Designing a nanobody against an XRE family regulator

An arginine marks this site on an XRE family transcriptional regulator from Micrococcales. It sits on a helix, and the starting nanobody lays its third binding loop, CDR3, along it. Every structure here is a computer model, and every effect on binding is predicted from those models rather than measured.

Target sequence, possibly a single domain: MATTVRHDQRPGLRAHEDSIRLPFSELVSQLRDILGVRVVAYIGGVKSARSVSTWAEGASKPSEADQQRLRDAFYAAALLRESYDATTVQSWFRGMNPALNDEAPAQVLREGDQMKAARDVITAAKSFAHIG

Starting nanobody: QVQLVESGGGLVQAGGSLRLSCTASGYTGIFFLMAWYRQAPGKERELVAAISSGGATNYADSVKGRFTISRDNTKNTVSLQMDSLKPEDTAVYYCNAQKPGEDGIFLKHFWGQGTQVTVSS

Modelled complex:
Amino acid sequence: MATTVRHDQRPGLRAHEDSIRLPFSELVSQLRDILGVRVVAYIGGVKSARSVSTWAEGASKPSEADQQRLRDAFYAAALLRESYDATTVQSWFRGMNPALNDEAPAQVLREGDQMKAARDVITAAKSFAHIG
Amino acid sequence: QVQLVESGGGLVQAGGSLRLSCTASGYTGIFFLMAWYRQAPGKERELVAAISSGGATNYADSVKGRFTISRDNTKNTVSLQMDSLKPEDTAVYYCNAQKPGEDGIFLKHFWGQGTQVTVSS
Repeated sequence: MATTVRHDQRPGLRAHEDSIRLPFSELVSQLRDILGVRVVAYIGGVKSARSVSTWAEGASKPSEADQQRLRDAFYAAALLRESYDATTVQSWFRGMNPALNDEAPAQVLREGDQMKAARDVITAAKSFAHIG
Repeated sequence: QVQLVESGGGLVQAGGSLRLSCTASGYTGIFFLMAWYRQAPGKERELVAAISSGGATNYADSVKGRFTISRDNTKNTVSLQMDSLKPEDTAVYYCNAQKPGEDGIFLKHFWGQGTQVTVSS
């Protein structure tokens, strides 16, 4: 039996829309459910799970640049979740990736040039999910 | 030191079956994820199937319903049962296992040397 029996939205469209439109606290909450608190903290530039919790609760926000890094991470994670379970998506973020010069996607998002890093990670995610 | 050894590859007619097996040595813990990847000539390596430590599975769309991944955590073995094989499944198949590194953020990947699967029409 095919996994789809009706026409749904185009692949990745909802992930992209949510990455832009979700309130930051909700985006962090969903991202943490996929990647785990330590990966979210790393991408967001903090060492503390408490900082991630305060973001998810809406009690604080990191810098605008770090908010955007987390939105870019969310876009990649959410589009992968269309094809893969959370454990596989988390593995993808945490492991060296040949398409990313053998760096992990989480590392590229944290340490790379922000605009280039976002493009490279999202392109690699689309390729891994076989979307466009 | 972690080493992965694949077995079970070979030549088979379309519609046939093969079972790949991969055993990890040099690690007594439970891998975060074990997986099979494949690479056909001139193509990028692609994920075929993955299985988490808790037994949750994922499959590439092209193999769903035909391939089954399983793992035995006590032997650190991952297997791929491949049924209804097609010429398009011809590739080198690589075993992959992943465990957390010392930082707890990133995963160390371990790869086998690969085993050839050839499906003739």

Numbering is sequential along each chain, without an antibody scheme. The arginine is target R94, surrounded by binder residues 104 to 107. Binder F32 in CDR1 lies against target T87, Q90 and S91, while CDR2 and the framework reach target Y84, D85 and F128. Each candidate makes substitutions in the current lead, initially this nanobody, and is compared with it.

1. What follows from S to G at position 52, P to T at position 100 and L to W at position 107? Prediction: affinity is much lower, and the lead stays. Binder S52 normally touches target T87, and L107 fits against target S91 and R94. The candidate has no reliable placement, and no substitution can be singled out.

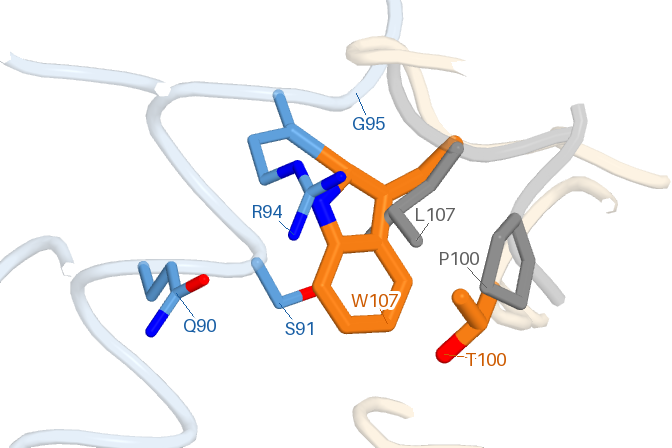
L to W at position 107 and P to T at position 100 near target S91, R94 and G95, with old side chains gray, new ones orange and target residues blue. Only one of the repeated predictions is pictured each time, with dashes for its possible hydrogen bonds; the discussion ignores those that don't recur across predictions.

2. How does the binder fare with F to G at position 32, S to T at position 52 and F to D at position 106? Prediction: it binds far more weakly and is set aside. No dependable pose emerges. Two rings disappear, including F106, which lies among target Y42, R94, A104 and Q107, so lost nonpolar surface is a plausible cause.

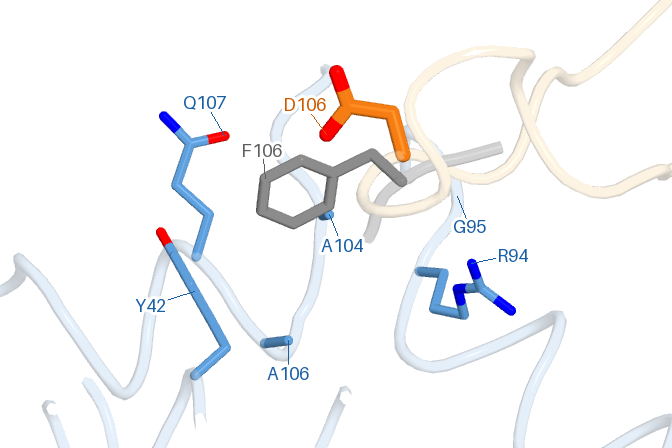
F to D at position 106, with target Y42, R94, A104 and Q107.

3. What does F to D at position 32 do alone? Prediction: it greatly destabilizes the complex, so the lead keeps F32. The model cannot place this candidate with confidence. A short, charged side chain probably cannot replace the ring's broad contact with target T87, Q90 and S91.

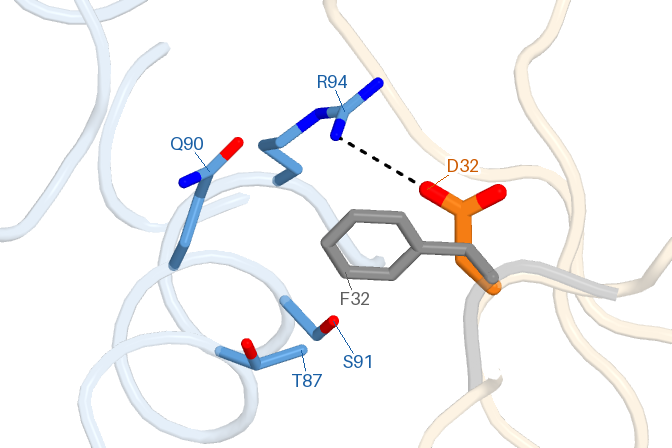
F to D at position 32, with target T87, Q90, S91 and R94.

4. What about Q to H at position 98, G to D at position 104 and I to E at position 105? Prediction: the set is very harmful and is dropped. In the lead, Q98 hydrogen-bonds to target S91, the backbones of G104 and I105 bond to target R94, and I105 meets target R38 and Y42. Acids might seem suited to nearby arginines, but this combination yields no trustworthy pose.

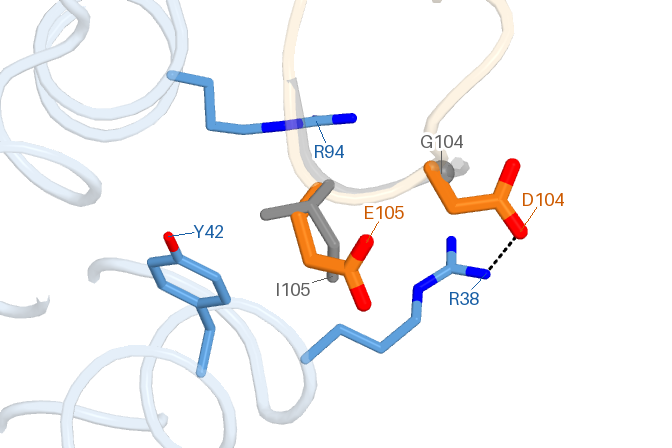
I to E at position 105 and G to D at position 104, with target R38, Y42 and R94.

5. What comes of F to D at position 32, L to G at position 33 and L to F at position 107? Prediction: this is a poorer binder, and the lead stands. Neither D32 nor G33 holds a lasting contact, while F107 keeps the backbone bond to target R94 and adds target G95. The binder shifts toward target M96 and P98, giving up contacts with Y84, D85 and T87. That shift may explain why the loss is smaller than with D32 alone.

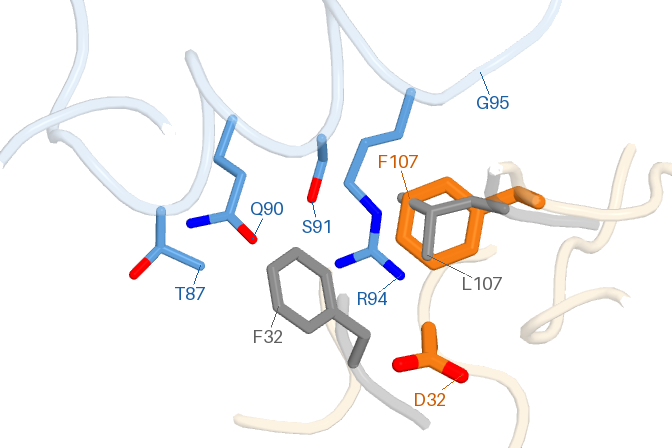
L to F at position 107 and F to D at position 32, with target T87, S91, R94 and G95.

6. How does CDR3 take G to Y at position 104, F to Q at position 106 and L to R at position 107? Prediction: affinity falls steeply, leaving the lead in place. The pose is uncertain. Two hydrophobic side chains turn polar, a positive charge arrives beside target R94 and a flexible glycine is lost; any of these could contribute.

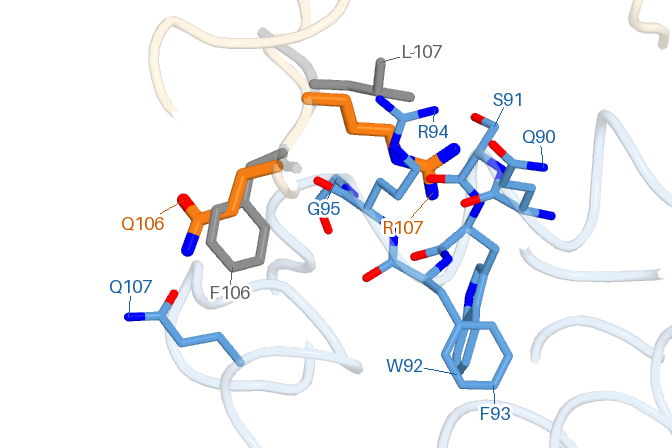
L to R at position 107 and F to Q at position 106, laid onto the earlier design's pose near target S91, R94 and Q107.

7. What is the effect of A to T at position 50, F to L at position 106 and H to V at position 109? Prediction: the set is harmless but no advance, and is not kept. Binder T50 gains a hydrogen bond to target T88, and V109 rests against target G95. L106 retains target Y42 and Q107 but loses R94 and A104, so gains and losses may cancel.

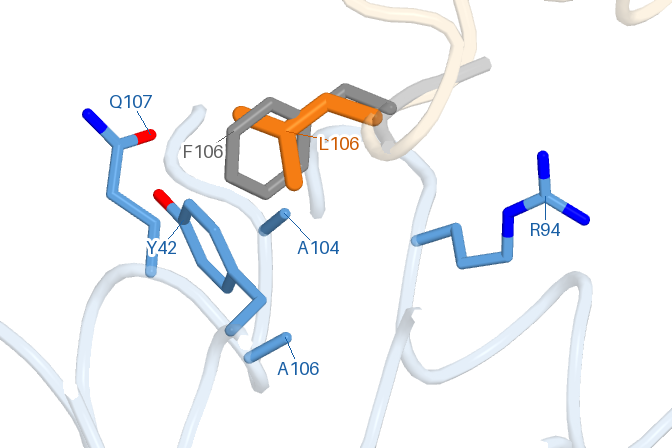
F to L at position 106, with target Y42, R94, A104 and Q107.

8. What happens with H to T at position 109? Prediction: the candidate binds more tightly and becomes the current lead. Both side chains only graze target G95 and M96, so local contacts do not explain the gain. Elsewhere, binder L33 meets target S91 and Y37 meets target F128, while G104 loses its bond to R94. The smaller residue may let the binder settle differently.

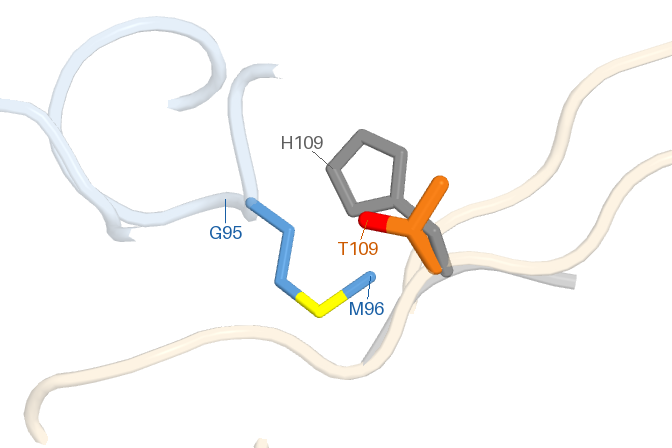
H to T at position 109, with target G95 and M96.

9. Where do L to A at position 33, I to L at position 105 and T to H at position 109 take the design? Prediction: to much lower affinity, so the lead is retained. L105 adds target R38 and V39, and G104 regains its bond, but binder position 33 loses target S91 and Y37 loses target F128. Undoing the helpful threonine probably contributes, though the contacts hardly account for so large a drop.

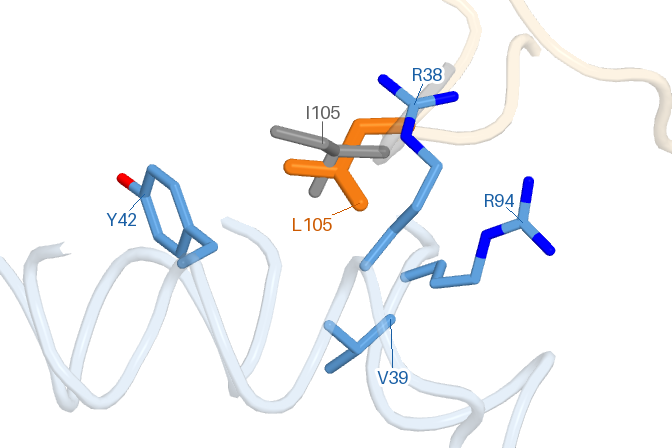
I to L at position 105, with target R38, V39, Y42 and R94.

10. What results from N to F at position 58 and I to F at position 105? Prediction: the pair stabilizes the complex and is carried forward. In CDR2, F58 trades hydrogen bonds to target D85 and T88 for a ring spread over S83, Y84 and D85. F105 extends from target Y42 to R38 and V39, keeping its backbone bond to R94. Broader packing seems to outweigh the lost bonds and the loosening of binder L33 and L47, but neither ring is tested alone.

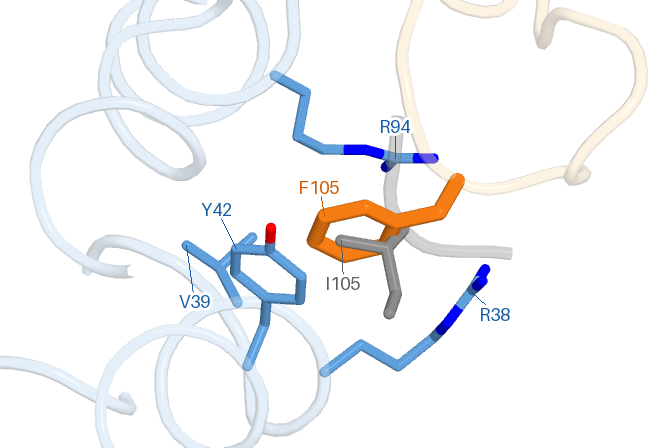
I to F at position 105, with target R38, V39, Y42 and R94.

11. How do F to Y at position 32 and A to H at position 50 compare? Prediction: the candidate binds more weakly and is passed over. H50 reaches further than alanine, touching target T87 and hydrogen-bonding to D85 and T88. Y32 keeps target S91 but loses T87 and Q90, so its added hydroxyl may fit poorly against the helix.

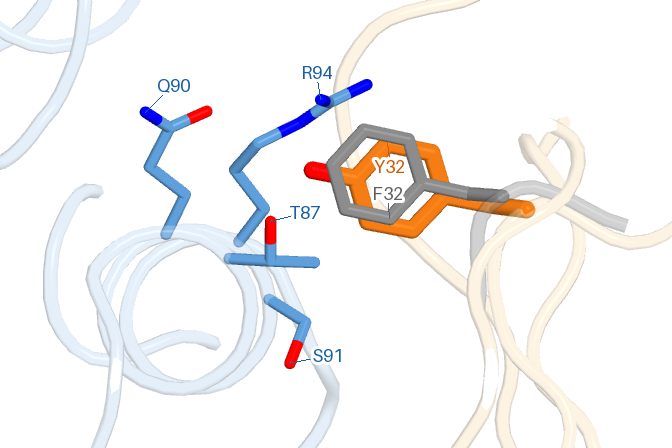
F to Y at position 32, with target T87, Q90, S91 and R94.

12. What about L to A at position 33, A to H at position 50 and P to E at position 100? Prediction: affinity is higher, and this is the new lead. E100 forms a salt bridge with target R94, where proline had no lasting contact. H50 lies against target T87 and T88 and bonds to T88 and S91, perhaps using room freed by A33. Binder F32 leaves T87 and, like F105, meets R94, while Q98 now bonds only to the backbone of S91. Credit stays with the set, since A33 and H50 each also occur in a poorer predicted binder.

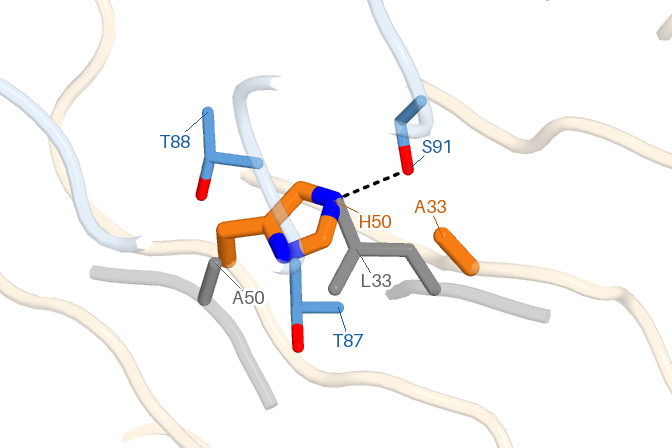
A to H at position 50 and L to A at position 33, with target T87, T88 and S91.

13. What follows from E to Y at position 100, F to T at position 106 and L to V at position 107? Prediction: a far poorer binder, which is discarded. No convincing pose is found. The salt-bridging acid is gone, and the shorter, branched side chains probably cover less of target Y42, S91 and R94.

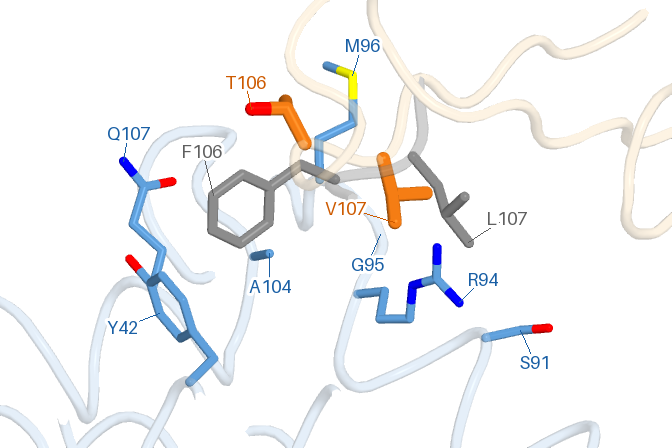
L to V at position 107 and F to T at position 106, laid onto the earlier design's pose near target Y42, S91, R94 and Q107.

14. What does L to W at position 107 do by itself? Prediction: it is very harmful, so leucine remains. L107 nestles against target S91, R94 and G95, pairing its backbone with those of R94 and M96. With tryptophan, no secure pose appears. Phenylalanine keeps the R94 pairing in candidate 5, suggesting that the larger double ring exceeds the available room.

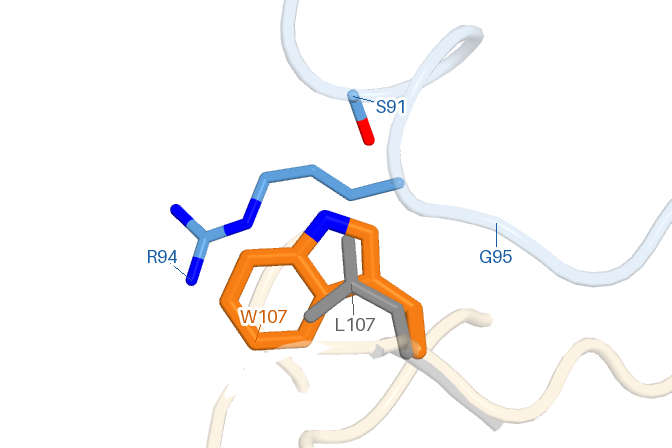
L to W at position 107, with target S91, R94 and G95.

15. What is the effect of Q to R at position 98? Prediction: affinity is lower, and glutamine stays. R98 keeps the bond to the backbone of target S91 and adds one to its side chain, but binder H50 loses its own bond to S91. The two may compete for that serine.

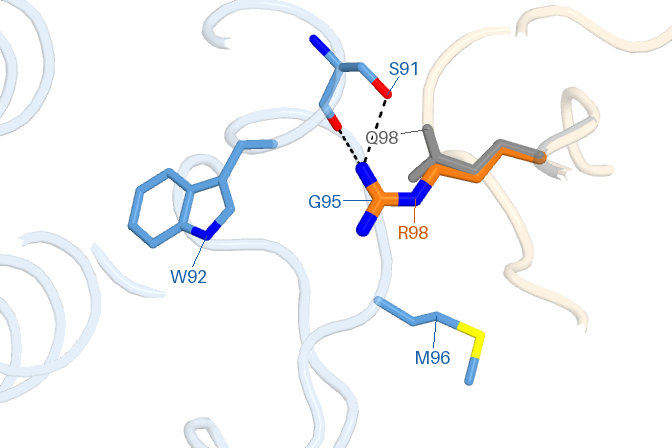
Q to R at position 98, with target S91, W92, G95 and M96.

Candidate 12 is the best design overall, predicted to bind far more tightly than the start, with a confidently modelled interface. It carries A33, H50, F58, E100, F105 and T109.

Final nanobody: QVQLVESGGGLVQAGGSLRLSCTASGYTGIFFAMAWYRQAPGKERELVAHISSGGATFYADSVKGRFTISRDNTKNTVSLQMDSLKPEDTAVYYCNAQKEGEDGFFLKTFWGQGTQVTVSS

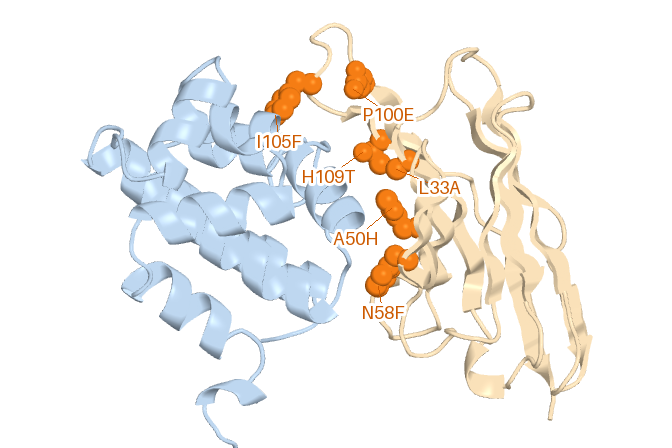
The whole final complex, with the target pale blue, the binder pale orange and side chains that differ from the start as orange spheres.

The predictions favor a binder that surrounds target R94 with backbone hydrogen bonds from positions 105 and 107, an acid at 100 and hydrophobic side chains. Phenylalanine suits position 32 against target S91, position 105 against R38, V39 and Y42, and position 58 over S83 to D85. Position 106 appears to need a sizeable nonpolar residue beside target Y42, and 107 suits leucine. Around target T88 and S91, the favored arrangement is histidine at 50, alanine at 33 and glutamine at 98, with threonine at 109 beside target M96.

The clearest things to avoid, each predicted to be harmful alone, are aspartate at 32, tryptophan at 107 and arginine at 98. Charged or polar replacements at 105 to 107 are also disfavored, though they are tested only in combinations.